# Fitting a minibinder to an RNA pseudouridylate synthase

A phenylalanine, the last of three in a row, ends the chain of this RNA pseudouridylate synthase from Eubacteriales. Its ring lies in the site addressed by a 68-residue helical minibinder.

Target sequence: MKILYETKNLIVVVKPAGVLSEESGNKQSVPLLLRRMFLEKGAKDPRFFTVHRLDRDVGGVMVLAKNSPTAGELSAKIAARQAEKEYFAVVKGLPPEEGVLEDLLFRDSKSGKTYVVDRMRTGVKEARLSFVRLGIGEISGEPCALVRVRLYTGRTHQIRVQFASRGFPLVGDRRYGSQDKENFPALFSAHLAIPGFFDCRALPEDSPFSLFENAFFF

Starting binder: SARALAREIIENNGDIVEIMRAYRALKRELPGVTKEEFARVLFDYARRVPGTLAEKLALVRRELRRRR

Structure prediction before any mutation:
Amino acid sequence: MKILYETKNLIVVVKPAGVLSEESGNKQSVPLLLRRMFLEKGAKDPRFFTVHRLDRDVGGVMVLAKNSPTAGELSAKIAARQAEKEYFAVVKGLPPEEGVLEDLLFRDSKSGKTYVVDRMRTGVKEARLSFVRLGIGEISGEPCALVRVRLYTGRTHQIRVQFASRGFPLVGDRRYGSQDKENFPALFSAHLAIPGFFDCRALPEDSPFSLFENAFFF
Amino acid sequence: SARALAREIIENNGDIVEIMRAYRALKRELPGVTKEEFARVLFDYARRVPGTLAEKLALVRRELRRRR
């Protein structure tokens, strides 16, 4: 697992797709992988605290605290929307060159699925993102587009549901309307920054992002 | 390669949207400029000259205008 930045108090990594953001029994997770890596290097009692989550199937830039006070501090800044968050996504279809998506979202905790709803009520939260289309292409003869997404809110499955609701589901996102065989949504956390603490970027390397080399590698 | 150039630019805190917009603006001014030419000049400045991305993009524009 790649480490982008490290201090006494925090660490920034590139989470592999398919790895959990927080510890859950015996399953692979970022804290568990980091603990194993640091024990192997001779660290005595390395500790890593999850302060935000990426979905299991989403890779990219992620920060962890190395102590409890820093975990509280980072969590508070993230909750106050003081983190800058950008993603790359590959969507089906050809969205506009740029835009802003604003919705009301409801997460059904039983199914784990998020819905766009038409009115505020208990459990409904505002969601806002902006995007820029970086390139267009084809996958199996069907049009698709690479987008850079900037989040202003961080709701569960926000990017996935907001794009799907406009008829541009993410490639590989069967939960939100893609008909693909793969279950991994084409979504990558490309930029995470908290002013005064860190500013880290990474590029996705795997399919379908690799199909957009001209758009990424300008 | 273009992949290696883009990776190094982005990993040095480059904003790909800012770069893309700078290229589009320059392409309108100098229709013959290519992504490869633009990326090569930007990469050379990113390695050799200190400064912000905006300052490097301004140098790229100046250099590509000079080559015309």
């Amino acid at each position: 697992m790649k480490i982008l930045y490290e201090t006494k108090n925090l660490i920034v990594v590139v989470k592999p797709a398919g790895v959990l953001s927080e510890e859950s029994g015996n399953k692979q997770s970022v804290p568990l992988l980091l603990r194993r890596m640091f024990l192997e290097k001779g660290a005595k009692d390395p500790r890593f605290f999850t302060v935000h989550r990426l979905d299991r199937d989403v890779g990219g830039v992620m920060v962890l605290a190395k102590n409890s006070p820093t975990a509280g501090e980072l969590s508070a800044k993230i909750a106050a929307r003081q983190a800058e968050k950008e993603y790359f996504a590959v969507v089906k279809g050809l969205p506009p060159e740029e835009g802003v998506l604003e919705d009301l979202l409801f997460r059904d905790s039983k199914s784990g699925k998020t819905y766009v709803v038409d009115r505020m009520r208990t459990g409904v939260k505002e969601a806002r993102l902006s995007f820029v289309r970086l390139g267009i292409g084809e996958i199996s003869g069907e049009p698709c587009a690479l987008v850079r997404v900037r989040l202003y809110t961080g709701r569960t499955h926000q990017i996935r549901v907001q794009f799907a609701s406009r008829g541009f589901p993410l490639v590989g996102d069967r939960r939100y309307g893609s008909q693909d065989k793969e279950n991994f949504p084409a979504l990558f956390s490309a930029h995470l920054a908290i002013p005064g603490f860190f500013d880290c970027r990474a590029l996705p390397e795997d399919s379908p992002f690799s199909l957009f080399e001209n758009a990424f590698f300008f | 390669s273009a992949r290696a150039l883009a990776r190094e630019i982005i990993e040095n805190n480059g904003d790909i949207v800012e770069i893309m917009r700078a290229y589009r603006a320059l392409k309108r001014e100098l229709p013959g400029v290519t992504k490869e030419e633009f990326a090569r000049v930007l990469f050379d400045y990113a390695r050799r000259v200190p400064g912000t991305l905006a300052e490097k993009l301004a140098l790229v524009r100046r250099e590509l205008r000079r080559r015309r």

All structures here are computer-generated, and every effect on binding is predicted from them rather than measured.

At the start, binder helix 1 lies against target Leu203 and Phe217, helix 2 crosses the target's strands, and helices 2 and 3 meet the terminal Phe218. Replacements are always in the binder, and each design is compared with the baseline, the best so far.

## Design 1: histidine in place of Arg3, methionine in place of Lys35

What follows from exchanging these basic residues in helices 1 and 3?

Prediction: The design is far less likely to bind, by the model. Arg3 pairs with target Glu213 and rests on Phe217, while Lys35 lies against target Phe218. The variant has no reliable pose. Losing the positive charges may matter, but the two effects cannot be separated.

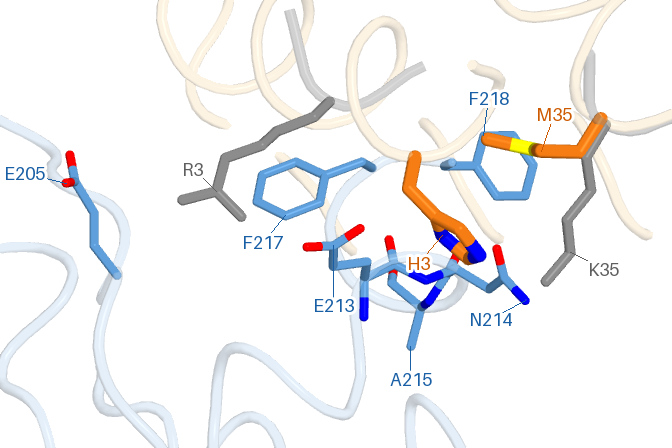
Positions 3 and 35 overlaid on the baseline pose near target Glu213, Phe217 and Phe218, with old side chains gray, new ones orange and target residues blue. Throughout, dashed lines are the polar contacts of just the one model drawn; the text follows the consensus of the predictions, so the two can differ.

## Design 2: phenylalanine in place of Tyr23, valine in place of Ala39

How does the binder fare with greasier side chains in helices 2 and 3?

Prediction: Binding becomes more likely, by the model, and both replacements enter the baseline. Either ring at position 23 contacts target Phe218. Valine packs against that residue where alanine only grazes it, and binder Lys35 gains a hydrogen bond to its backbone. Fuller burial of Phe218 is a plausible explanation.

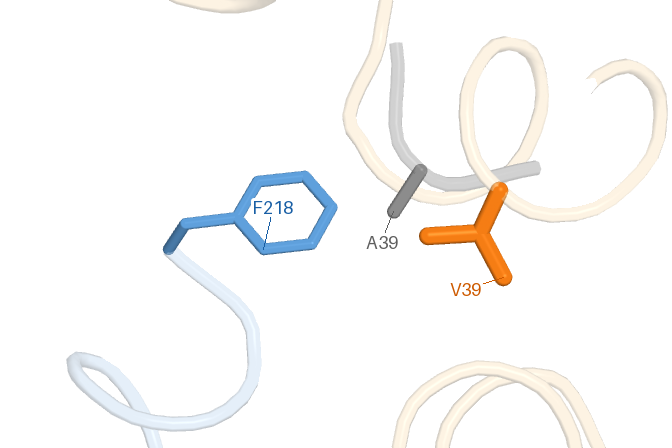
Valine in place of Ala39, beside target Phe218.

## Design 3: arginine in place of both Glu11 and Met20

What do new positive charges in helices 1 and 2 do?

Prediction: The model rates this design more likely to bind, and both arginines stay. Arg11 keeps glutamate's contact with target Leu203 and adds a salt bridge to Glu205. Arg20 gives up methionine's contact with target Phe218 but still packs on Leu134 and hydrogen-bonds to its backbone. Binder Ala6 and Ile10 now reach Phe218, while Phe23 and Phe38 leave it. Arginine may suit both spots because it combines a greasy stem with a polar tip.

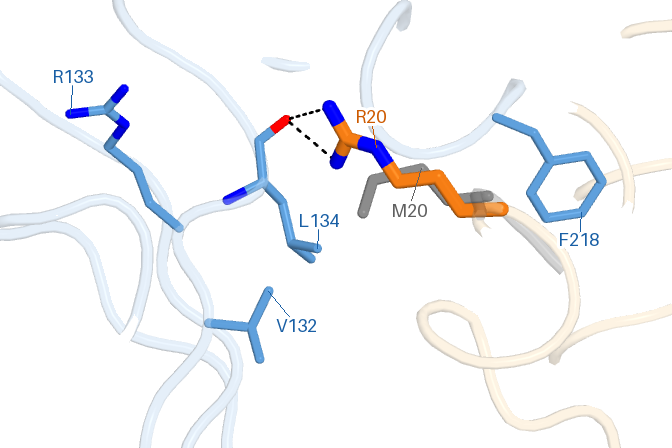
Arginine in place of Met20, near target Leu134 and Phe218.

## Design 4: methionine in place of Ala2, alanine in place of Arg11, tyrosine in place of Phe23

How do these changes to helices 1 and 2 compare?

Prediction: This one is less likely to bind, by the model. Met2 touches target Phe217 as alanine does, and Tyr23 only brushes Phe218. Ala11 loses both the packing on target Leu203 and the bridge to Glu205, making it the likeliest cause.

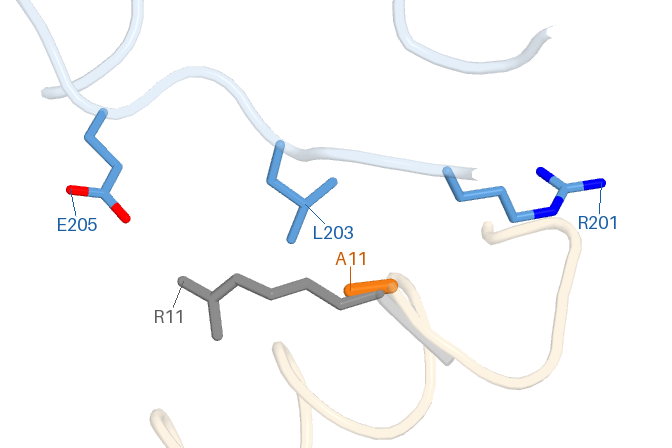
Alanine in place of Arg11, with target Arg201, Leu203 and Glu205.

## Design 5: arginine in place of Lys35, lysine in place of Phe38

What happens when helix 3 takes both replacements?

Prediction: The modelled chance of binding falls sharply, and no dependable pose emerges. In the baseline, Lys35 lies on target Phe217 and Phe218, while Phe38 has no lasting target contact. Lysine at 38 could disturb the binder's own core, or the larger arginine could fit poorly.

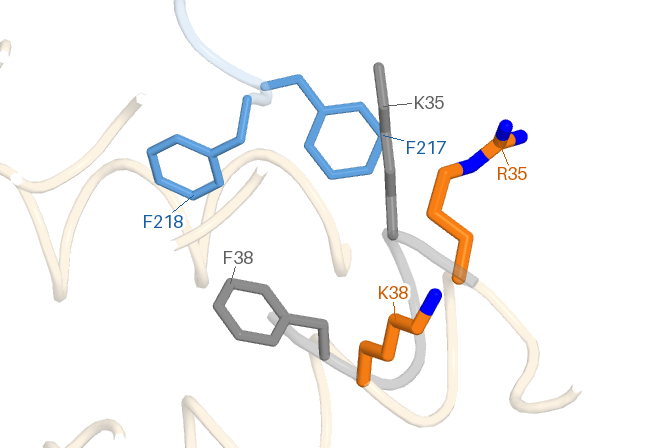
Arg35 and Lys38 overlaid on the baseline pose, near target Phe217 and Phe218.

## Design 6: glutamate in place of Arg3, threonine in place of Ile16

What comes of a charge reversal in helix 1 and a smaller residue in helix 2?

Prediction: By the model, binding is much less likely, with no convincing pose. Baseline Arg3 hydrogen-bonds to target Asn214, and Ile16 nestles among target Phe88, Leu134, Phe216 and Phe218. Polar threonine probably fills that greasy hollow badly, while glutamate may be repelled by target Glu213.

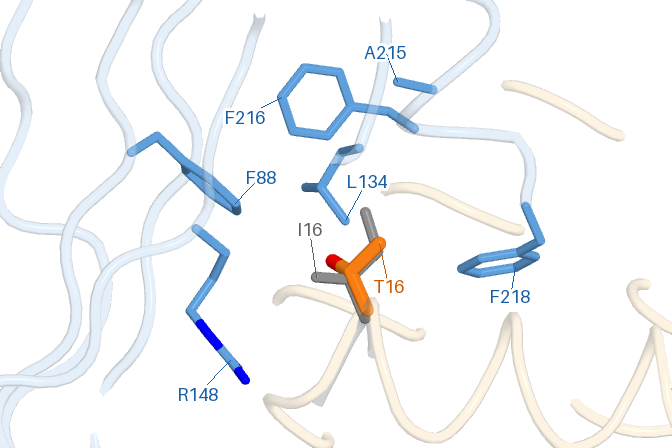
Threonine in place of Ile16, overlaid on the baseline pose among target Phe88, Leu134, Phe216 and Phe218.

## Design 7: leucine in place of Ile10, aspartate in place of Asn12, tyrosine in place of Phe23

What is the effect of these similar-sized residues in helices 1 and 2?

Prediction: The design is more likely to bind, by the model, and all three carry forward. Leu10 meets target Leu203, Phe216 and Phe218, just as isoleucine does. Position 12 has no regular target contact either way, and Tyr23 merely skims Phe218. The contacts do not explain the gain, though leucine generally suits a helix better.

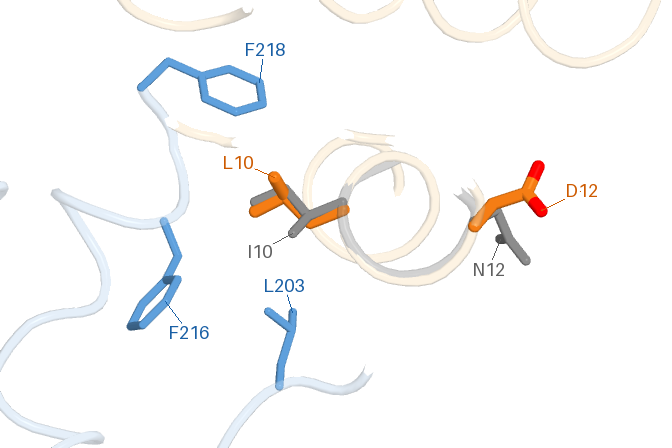
Leucine in place of Ile10 and aspartate in place of Asn12, with target Leu203, Phe216 and Phe218.

## Design 8: valine in place of Ala6, phenylalanine in place of Arg11

How does a more hydrophobic helix 1 perform?

Prediction: The model finds it far less likely to bind and cannot place it with confidence. Ala6 sits against target Phe217 and Phe218, where valine may be too bulky. Phenylalanine also cannot reproduce Arg11's salt bridge to target Glu205.

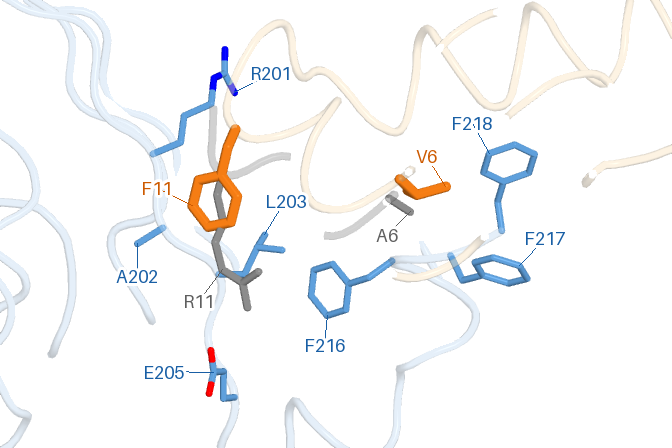
Phe11 and Val6 near target Leu203, Glu205, Phe217 and Phe218.

## Design 9: valine in place of both Ala2 and Arg20

What does valine do at these positions in helices 1 and 2?

Prediction: Binding is much less likely, by the model. The pose shifts: Val2 lacks alanine's contact with target Phe217, and Val20 meets target Phe216 instead of Leu134. Binder Leu10 also slips off target Leu203 and Phe216. Arg20's backbone hydrogen bond may help hold the alignment.

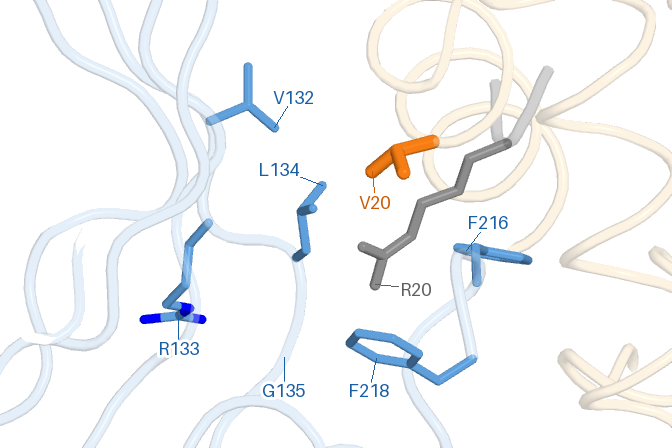
Valine in place of Arg20, near target Leu134 and Phe216.

## Design 10: isoleucine in place of Leu10, lysine in place of Arg11, alanine in place of Val39

Where do these conservative replacements in helices 1 and 3 lead?

Prediction: They leave the design far less likely to bind, by the model. Ile10 keeps leucine's partners. Lys11 stays on target Leu203 and near the like-charged target Lys2, but lacks the bridge to Glu205. Ala39 hardly reaches target Phe217 and Phe218, which valine packs against. These small losses may add up.

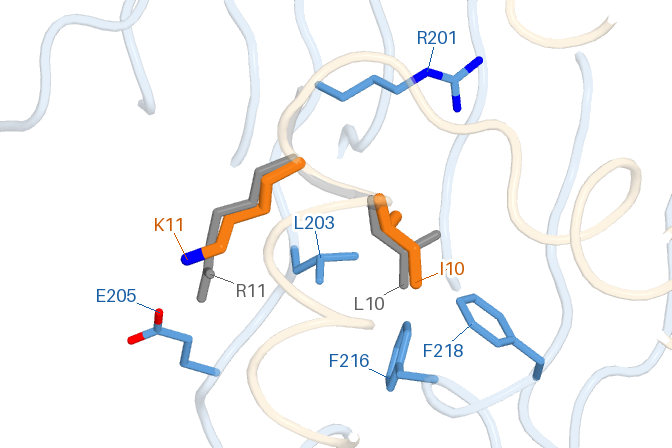
Isoleucine in place of Leu10 and lysine in place of Arg11, with target Leu203, Glu205, Phe216 and Phe218.

## Design 11: glutamate in place of Ile19, valine in place of Lys35, serine in place of Val39

How does the binder respond to these changes in helices 2 and 3?

Prediction: Its modelled likelihood of binding drops steeply, and its pose is uncertain. Ile19 and Val39 both cover target Phe218, and polar substitutes probably suit that ring poorly. Valine's side chain also cannot make Lys35's hydrogen bond to the backbone of target Phe217.

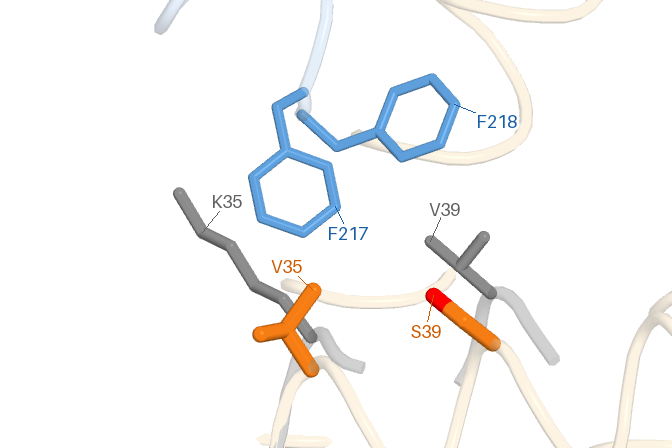
Val35 and Ser39 overlaid on the baseline pose, beside target Phe217 and Phe218.

## Design 12: glutamate in place of Ala2, alanine in place of both Arg3 and Asp15

What results from altering charges in helix 1 and the following loop?

Prediction: The model makes binding far less likely and settles on no pose. In the baseline, Ala2 and Arg3 touch target Phe217, and Asp15 forms salt bridges with target Arg148 and Arg150, despite nearby Glu86. Alanine can supply neither those bridges nor Arg3's hydrogen bond, and either loss could contribute.

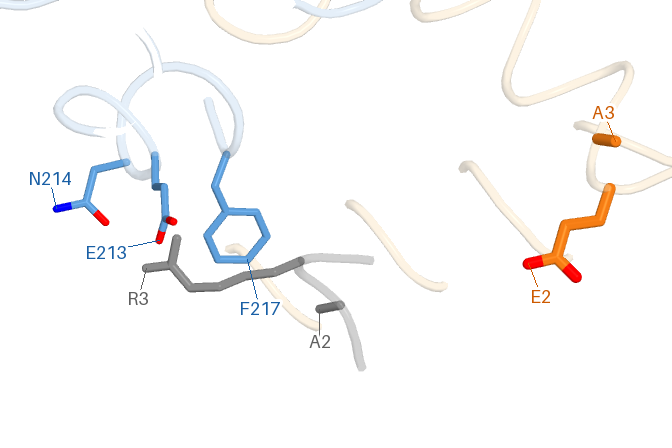
Ala3 and Glu2 overlaid on the baseline pose, near target Glu213, Asn214 and Phe217.

## Design 13: methionine in place of Arg7, serine in place of Arg24

What happens without these arginines in helices 1 and 2?

Prediction: This design is much less likely to bind, by the model. Met7 retains the contact with target Leu203 and adds Phe217, while Ser24 loses only a glancing touch on Phe218. Binder Lys35 and Val39 stop packing on Phe217, however, which may account for part of the drop.

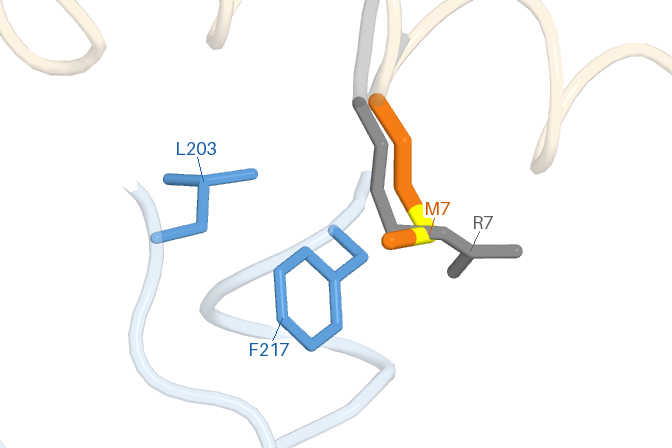
Methionine in place of Arg7, with target Leu203 and Phe217.

## Design 14: valine in place of both Ala6 and Ile19, glycine in place of Arg11

How does this resizing of side chains in helices 1 and 2 turn out?

Prediction: A large fall in the modelled likelihood of binding follows, with no trustworthy pose. Val6 may crowd target Phe217 and Phe218, and Val19 offers Phe218 less surface. Glycine removes Arg11's contacts with target Leu203 and Glu205 and tends to loosen helices.

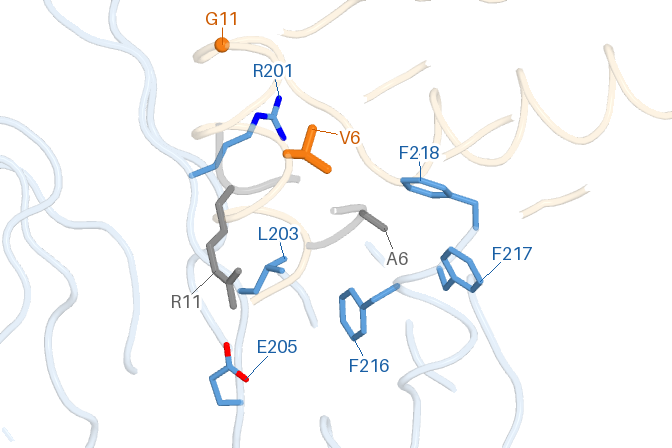
Val6 and Gly11 overlaid on the baseline pose, near target Leu203, Glu205, Phe217 and Phe218.

## Design 15: glutamate in place of Arg3, alanine in place of Leu10, phenylalanine in place of Glu36

What do these replacements in helices 1 and 3 bring?

Prediction: The binder is far less likely to bind, by the model, and lacks a credible pose. Glu36 scarcely meets target Phe217, so the other changes are likelier causes. Alanine is too short to span target Leu203, Phe216 and Phe218 as Leu10 does, and glutamate puts a negative charge near target Glu213.

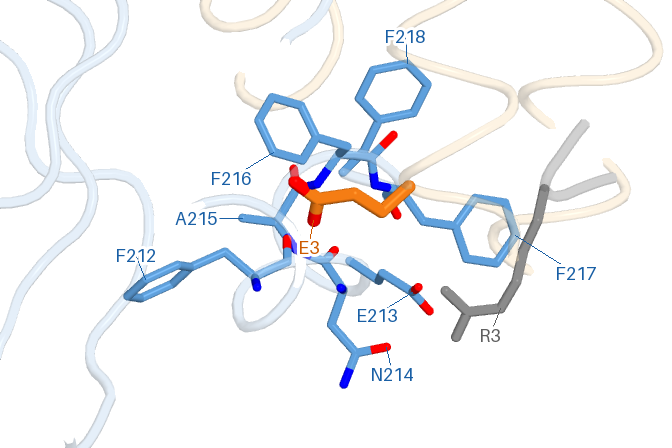
Glutamate in place of Arg3, overlaid on the baseline pose near target Glu213, Asn214 and Phe217.

## The resulting binder

Design 7 is the best overall. By the model, it is far more likely to bind than the start and has a confident interface. It carries Leu10, Arg11, Asp12, Arg20 and Val39, with the original Tyr23 restored.

Final sequence: SARALAREILRDNGDIVEIRRAYRALKRELPGVTKEEFVRVLFDYARRVPGTLAEKLALVRRELRRRR

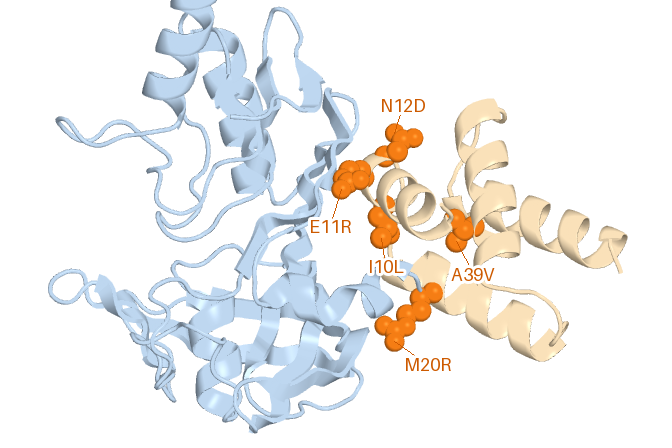
The final complex, with the target pale blue, the binder pale orange and side chains that differ from the start as orange spheres.

## What this target wants

The predictions favor a snug hydrophobic surface around target Leu203 and Phe216 through Phe218. The binder supplies it with a small Ala6 and the aliphatic Leu10, Ile16, Ile19 and Val39, while its Val17 covers target Val132.

Around that patch, they favor long or charged side chains with matching partners. Binder Arg3 reaches target Asn214, Arg7 lies on Leu203, Arg11 pairs with Glu205, Asp15 with Arg148 and Arg150, and Arg21 with Glu98. Binder Arg20 and Lys35 hydrogen-bond to the target backbone, and the backbone of binder Gly14 bonds to target Arg201.

The predictions disfavor polar residues in the hydrophobic patch, extra bulk at binder position 6, lysine at 38, and losing the arginines at 3, 11 and 20. Every design combines replacements, so each of these preferences remains an inference.